Client: The target is a histidine phosphatase family protein from a hydrothermal vent metagenome.

Target sequence: MLNVVMVRHGQTEGNAGGLIQGQNDTPLTAEGIKDTLAKAVKLEKFKFNTVYSSDLGRAKHTLKALRGALPSLPEAVYSKHLREIDFGEYTGMKKEEIMPTILRHKADTSMKYPGGESGDDLIKRVRRFFTKCLDRHKNETVLVVSHYGVMETVIRKFTDRPADVPVTIDPEAVYQLCFDGLTSANVKVL

Starting binder: MINPDNEETLRRLRRELRELREGQLASDEAVAEYRQILRELYRILSPEEVHRFLRENFGDIWDRID

Computed backbone of the complex, before any changes:
């Protein structure tokens, strides 16, 4: 059994401005830092054996803020497998202009963003990460700092839930996932 | 200060956008209507104001990306 506590990075200037970032970064906003510190309060009750993080700057900056509030956090292990989807040629464009395109890619995960990834590519690297994580950690609790696309992948693909029950994913929630095997995670919102 | 004609137009566009929200832009007709709403918004609002308008009236789709 593995306990994963998963959080998204704090709001960035790109998020606030409605820009697609993918694997490009903009700084955290003051609001992003404030909300990250509020998440840290929810994390106080855990003793983390390991911290994993996306190696993208916005995740690193979020982790820096978390460590300021939680000085007992272990040193992070960074992974490219925890990065947001690569939006390719759509990176830096305004969400409102490409919203229909993005929704089409979400509906058909075989479609690759030109110059970037498909949803299936994202699922494969996230599966690889959590498979290794399950192998390395027995009866342990880990923190994962990542992105919306990765959180969505884990919750939709790696949890034991009825296929016909829709799930709403709050990008700012702190999720606790108890894995007994890769497809048997139990999900709790903190 | 908001022009009264623009205010009435924005109220209509808000209603139209909220009606599209349920379908998540799944049909070509819904996508075409969305793009028309977007064009009308750009005629009235700055780019920053368009972003805010969409976030306020389309936010559950908006927040699920990136």
């Amino acid at each position: 059994m593995l306990n994963v506590v998963m959080v998204r990075h704090g709001q960035t200037e790109g998020n606030a401005g409605g820009l697609i970032q993918g694997q490009n970064d903009t700084p955290l906003t003051a609001e992003g830092i404030k909300d990250t510190l509020a998440k840290a309060v929810k994390l106080e009750k855990f003793k983390f054996n390991t911290v994993y993080s996306s190696d993208l700057g916005r995740a690193k900056h979020t982790l820096k803020a978390l460590r300021g509030a939680l000085p007992s956090l272990p040193e992070a292990v960074y992974s490219k497998h925890l990065r947001e989807i690569d939006f390719g040629e759509y990176t830096g464009m305004k969400k409102e202009e490409i919203m229909p395109t993005i929704l089409r890619h979400k509906a058909d995960t075989s479609m690759k963003y030109p110059g970037g990834e498909s949803g299936d590519d994202l699922i494969k690297r996230v599966r690889r990460f959590f498979t290794k994580c399950l192998d390395r950690h027995k009866n342990e609790t880990v923190l994962v700092v990542s992105h919306y696309g990765v959180m969505e992948t884990v919750i939709r693909k790696f949890t034991d839930r009825p296929a016909d029950v829709p799930v709403t994913i709050d990008p700012e929630a702190v999720y606790q996932l108890c894995f007994d095997g890769l497809t048997s995670a139990n999900v709790k919102v903190l | 200060m908001i022009n009264p004609d623009n205010e009435e137009t924005l109220r209509r566009l808000r209603r139209e956008l909220r009606e599209l929200r349920e379908g998540q832009l799944a049909s070509d007709e819904a996508v075409a209507e969305y793009r028309q709403i977007l064009r009308e918004l750009y005629r009235i609002l700055s780019p920053e104001e368009v972003h805010r308008f969409l976030r306020e009236n389309f936010g559950d789709i908006w927040d699920r990306i990136d």

Consultant: Every structure and effect discussed here comes from a computer prediction, not a measurement.

Client: In the binder, V31 and L38 of helix 2 rest on the target's P100 and E96, respectively, while D63 grazes its Y148 and P171. Do V31→T, L38→F and D63→F improve recognition?

Consultant: No, predicted recognition worsens greatly, and no reliable pose emerges. Polar threonine may suit the proline ring poorly, or either phenylalanine may crowd the interface.

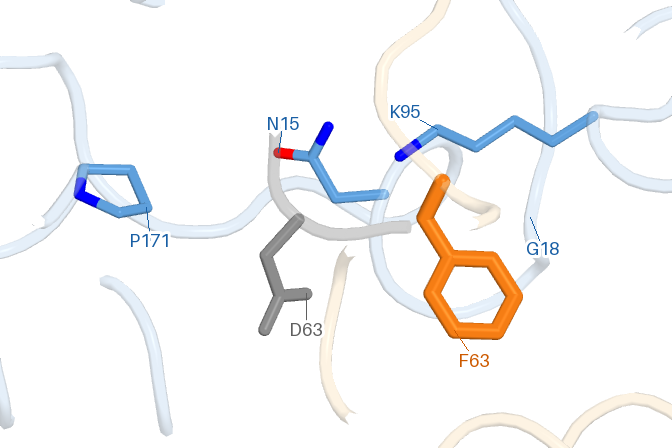
D63→F on the parent's pose near target K95 and P171, with the old side chain gray, the new one orange and target residues blue. Dashes in these pictures mark polar contacts in a single prediction; the text counts only contacts that most of the models share.

Client: Binder loop residue L25 touches target P100 and L103. Another, I65, lies against target K95, M99 and I102, with a backbone hydrogen bond to K95. How does L25→V with I65→F compare with the parent?

Consultant: It probably underperforms, and its placement is uncertain. Valine may fall short, or the rigid ring may fit badly.

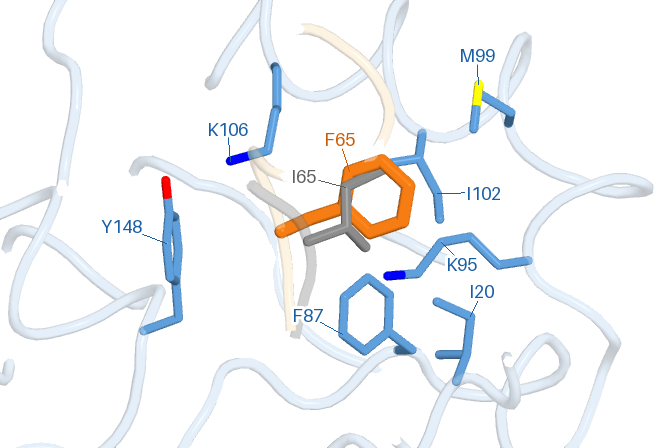
I65→F among target K95, M99 and I102.

Client: Take those same loop positions, plus L54 in helix 3, which packs against target E96. Is the L25→R, L54→K, I65→L mutant predicted to bind more strongly?

Consultant: No, it appears to bind far more weakly, with no dependable pose. Lysine might seem to suit a glutamate, but putting charges in place of packing leucines could cost more than it gains.

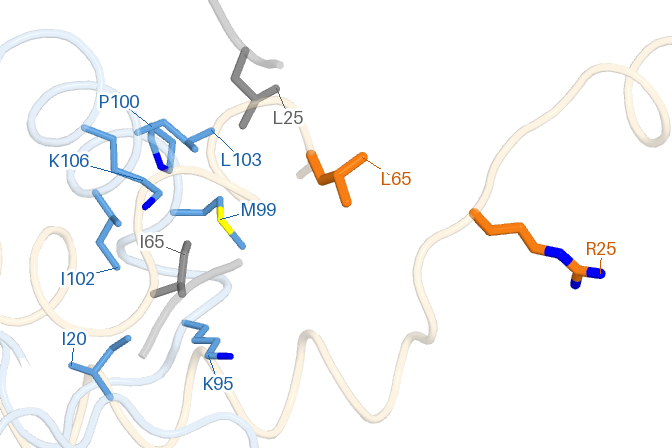
I65→L and L25→R on the parent's pose, with target M99, P100 and L103.

Client: W62 in helix 4 covers target K95, E96 and M99, and its backbone hydrogen-bonds to K95. Would W62→D, with D63→V next door, give the target a stronger partner?

Consultant: No, a much weaker one is predicted, without a clear pose. I suspect the loss of the broad aromatic surface, along with a new negative charge near target E96.

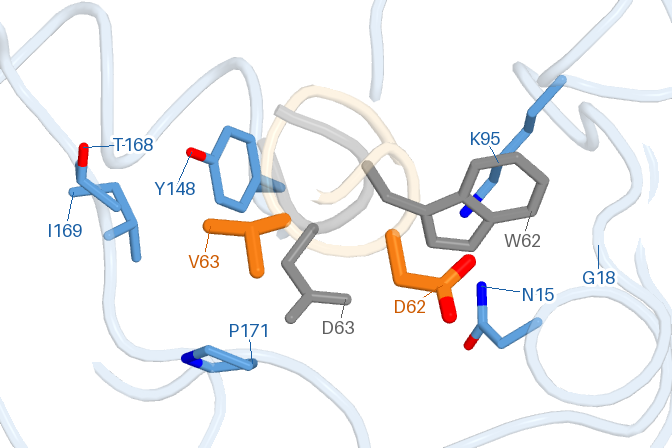
W62→D and D63→V near target K95 and Y148.

Client: H51 in helix 3 hydrogen-bonds to the target's A16 backbone and touches its G17 and G18. The terminal D66 contacts target I20 and F87, hydrogen-bonds to R8, Q21 and G22, and forms a salt bridge with the target's R58, close to its acidic E84. Would I regret ordering H51→R with D66→G?

Consultant: No, predicted binding improves, so this becomes the parent. R51 hydrogen-bonds to the target's G17 backbone and reaches its E96, while G66 makes a backbone hydrogen bond to target K95. Arginine's reach may help, as may relief of the repulsion from E84, but the replacements can't be separated.

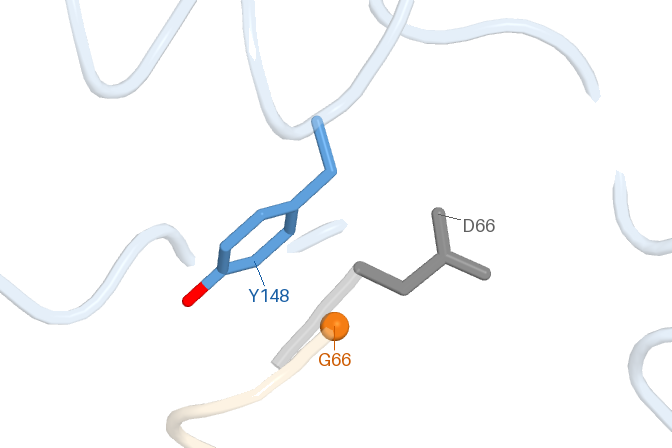
D66→G with target Y148, the old binder overlaid on the new pose.

Client: Binder R35 skims target P100 and T101, D63 skims Y148, and G66 has that bond to K95. Do R35→D, D63→M and G66→L improve recognition?

Consultant: No, it is predicted to fall sharply, with no settled pose. Leucine may crowd the tail, or reversing the charge at 35 may disfavor approach to the target's glutamates.

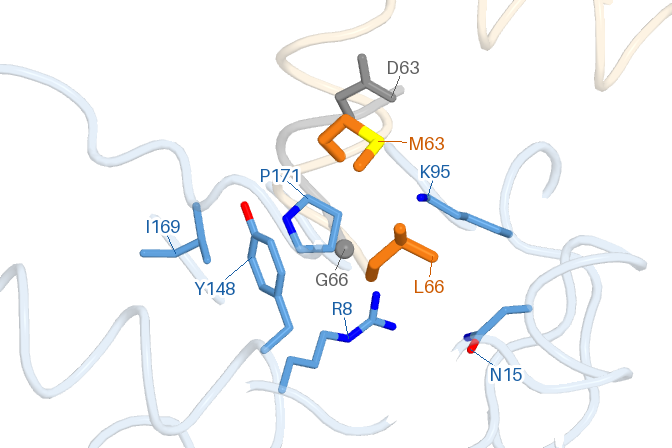
G66→L and D63→M near target R8, K95 and Y148.

Client: Binder W62 and G66 both hydrogen-bond to target K95 through their backbones. Evaluate W62→E with G66→S against the parent.

Consultant: It probably underperforms by a wide margin, and can't be placed reliably. As with aspartate, an acid at 62 would give up the ring's packing, though serine may contribute too.

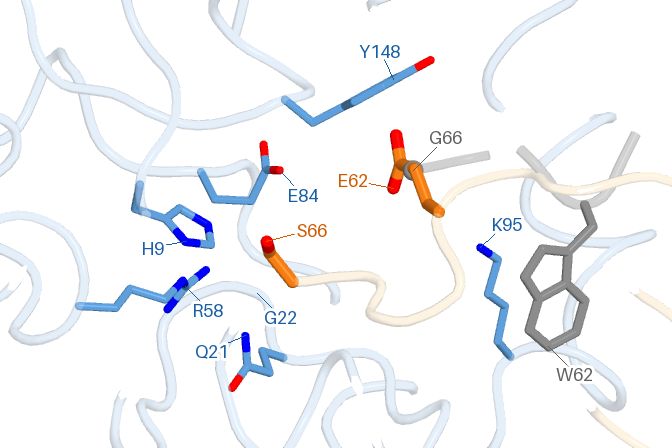
G66→S and W62→E on the parent's pose, near target Q21, G22 and K95.

Client: In helix 4, W62 still spans target K95, E96 and M99, and R64 has a backbone hydrogen bond to target Y148. Is W62→F with R64→S predicted to bind more strongly?

Consultant: No, it appears weaker. F62 keeps the same packing partners but loses the hydrogen bond, and S64 rests on Y148. The binder's I65 also leaves target L103 and K106. The smaller ring may seat this end less well.

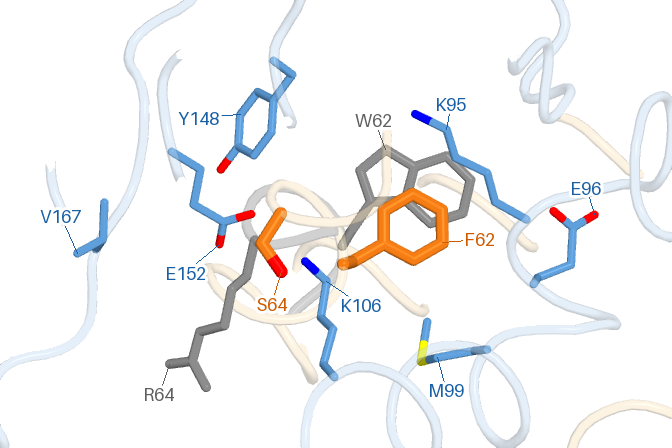
W62→F and R64→S with target K95, E96, M99 and Y148.

Client: Binder D28 just reaches target R104, R51 contacts G17 and E96, and G66 bonds to K95. Would D28→L, R51→K and G66→R make a stronger partner?

Consultant: No, the prediction is a far weaker one, lacking a credible pose. Lysine keeps the charge at 51 but has fewer hydrogen-bond donors, and arginine may be too bulky for the tail.

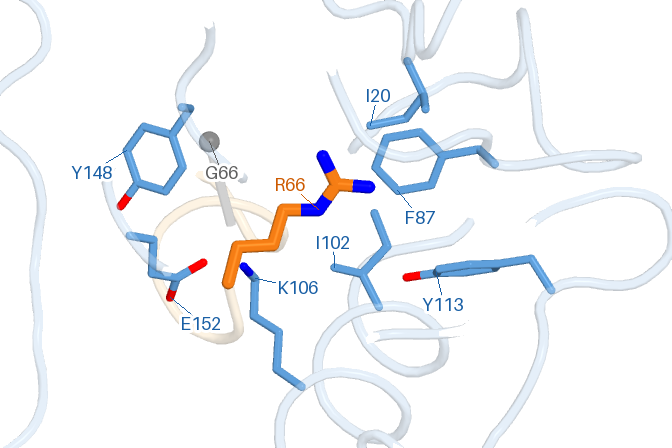
G66→R on the parent's pose, near target F87, K106 and Y148.

Client: Binder V31 sits on target P100, and R64 bonds to target Y148. Is V31→I with R64→S an order I'd regret?

Consultant: Not really; predicted binding is about unchanged, and the parent stays. I31 keeps P100, while S64 touches Y148 and hydrogen-bonds to target K106. R51 loses its bond to target G17, so gains and losses may cancel. Serine looks tolerable, which points toward W62→F as the earlier liability.

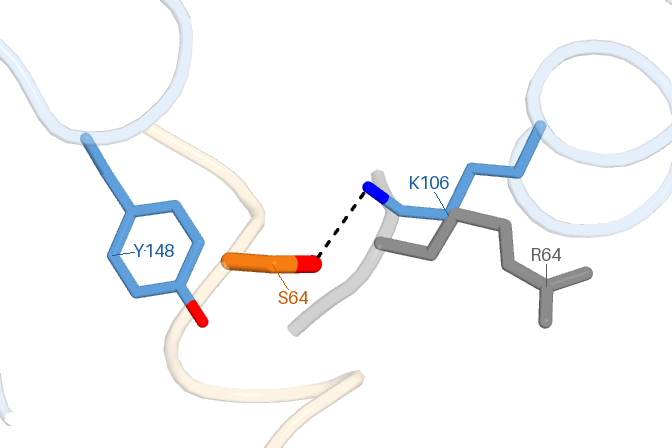
R64→S with target K106 and Y148, the old binder overlaid on the new pose.

Client: Binder loop residue S27 has no lasting target contact, V31 meets P100, and W62 covers K95, E96 and M99. Do S27→K, V31→L and W62→G improve recognition?

Consultant: No, predicted recognition is much worse, and the pose is unresolved. Glycine is my main suspect, since it removes the whole ring and tends to loosen helices.

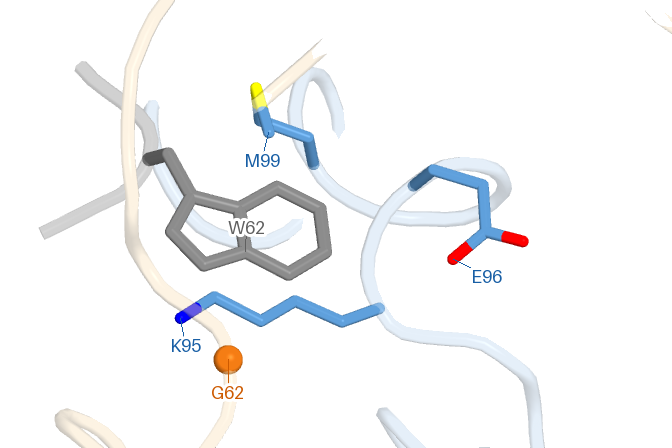
W62→G on the parent's pose, with target K95, E96 and M99.

Client: Binder L38 lies against target E96 and E97, and F58 in helix 3 against target M99. How do L38→V and F58→Y compare with the parent?

Consultant: The mutant probably does far worse, and has no trustworthy pose. Valine may fit poorly where leucine packed, or tyrosine's hydroxyl may be buried without a partner.

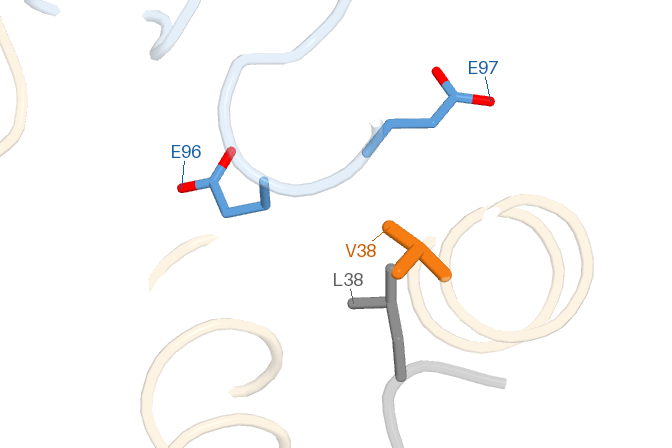
L38→V beside target E96 and E97.

Client: Binder D28 brushes target R104, and L54 packs against target E96. Is D28→E with L54→Y predicted to bind more strongly?

Consultant: No, it appears to bind more weakly. Y54 still meets E96, but E28 has no stable contact, and the binder's R64 now sits near the target's like-charged R156. That repulsion, or the added hydroxyl, may be the cost.

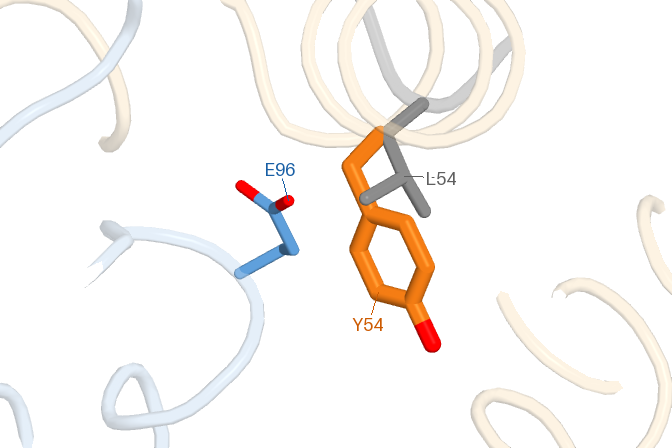
L54→Y beside target E96.

Client: Starting again from binder D28 near R104, L54 on E96 and R64 bonded to Y148, would D28→E, L54→F and R64→K give the target a stronger partner?

Consultant: Yes, a stronger one is predicted, and it becomes the parent. E28 grazes R104 and F54 packs against E96. K64 lies on target Y148 and P171 and hydrogen-bonds to the target's I169 backbone. The previous mutant also had E28, so the difference presumably comes from the hydroxyl-free ring, the lysine or both.

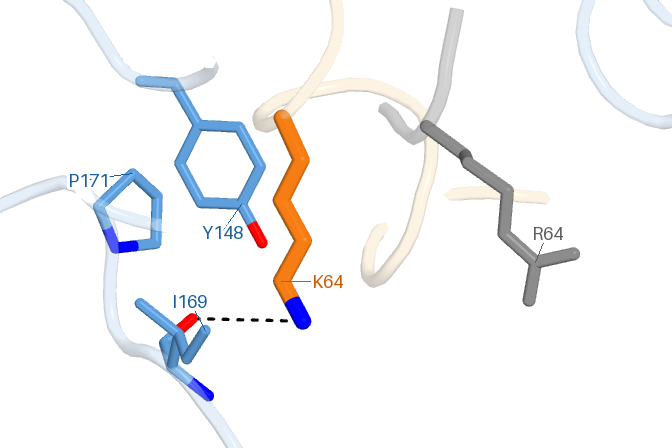
R64→K with target Y148, I169 and P171, the old binder overlaid on the new pose.

Client: Binder K64 now has those contacts, and V31 still rests on target P100. Would I regret ordering V31→I with K64→S?

Consultant: No, predicted binding improves, and both replacements are kept. I31 stays on P100, S64 touches target Y148 and hydrogen-bonds to K106, and the binder's D60 gains target T168. Isoleucine and serine here made no difference before E28 and F54 were present, so their value seems to depend on context. The contacts don't explain why.

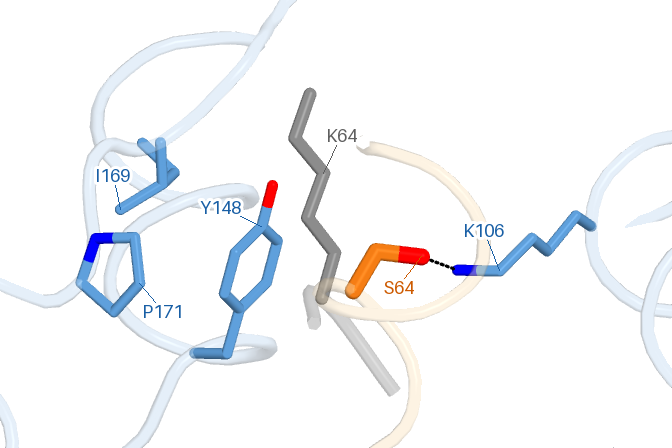
K64→S with target K106, Y148, I169 and P171.

Client: In the binder, Q24 grazes target L103, L25 packs against P100 and L103, and I31 against P100. Do Q24→N, L25→V and I31→M improve recognition?

Consultant: No, predicted recognition worsens, so the parent stands. M31 keeps P100, but neither N24 nor V25 holds a contact. The shorter side chains probably can't reach this nonpolar patch, which fits the earlier mutant with L25→V.

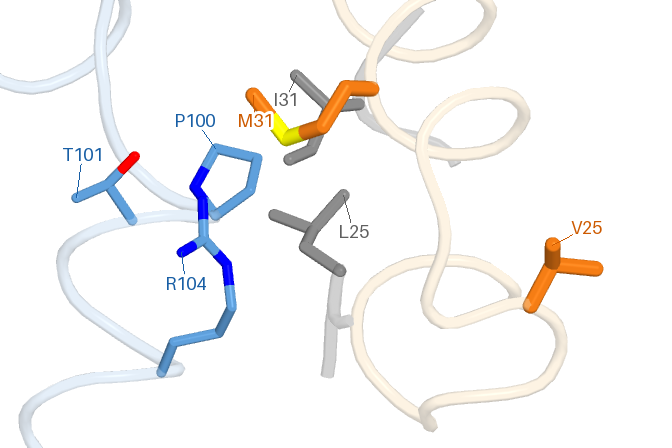
L25→V and I31→M near target P100, T101 and R104, the old binder overlaid on the new pose.

Client: Which design is best overall?

Consultant: The one carrying D28→E, V31→I, H51→R, L54→F, R64→S and D66→G. It is predicted to bind far better than the start, with a confidently modelled interface.

Final binder: MINPDNEETLRRLRRELRELREGQLASEEAIAEYRQILRELYRILSPEEVRRFFRENFGDIWDSIG

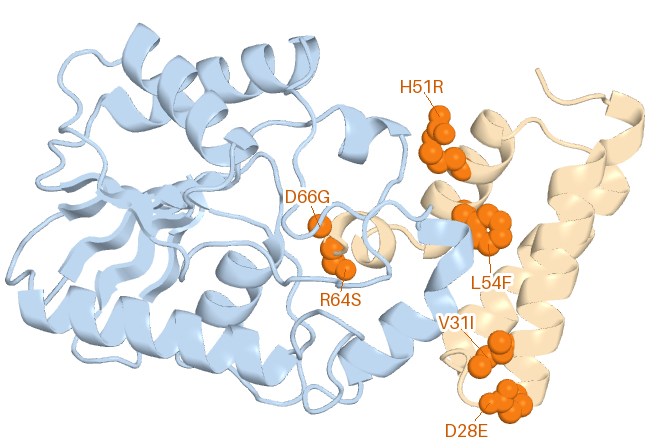
The final complex, with the target pale blue, the binder pale orange and side chains that differ from the start as orange spheres.

Client: What does this target want from a binder?

Consultant: The predictions favor mostly nonpolar cover for the target's helical stretch from K95 to L103. Binder L25 and I31 cover P100, I61 meets L103, F58 meets M99, and I65 fits among F87, K95, M99 and I102. Tryptophan at 62 spans K95, E96 and M99, and every mutant replacing it fares worse.

Target E96 takes packing from binder L38 and F54, with hydrogen bonds from Y34 and Y42. Around the edge, the predictions favor arginine at 51 against target G17 and G18, serine at 64 bonding to K106, and glycine at 66, whose backbone pairs with target Q21 and G22.

They disfavor shortening L25, putting charges at the packing positions, adding hydroxyls to the rings at 54 and 58, and enlarging G66. Because replacements always come in combination, each preference remains an inference.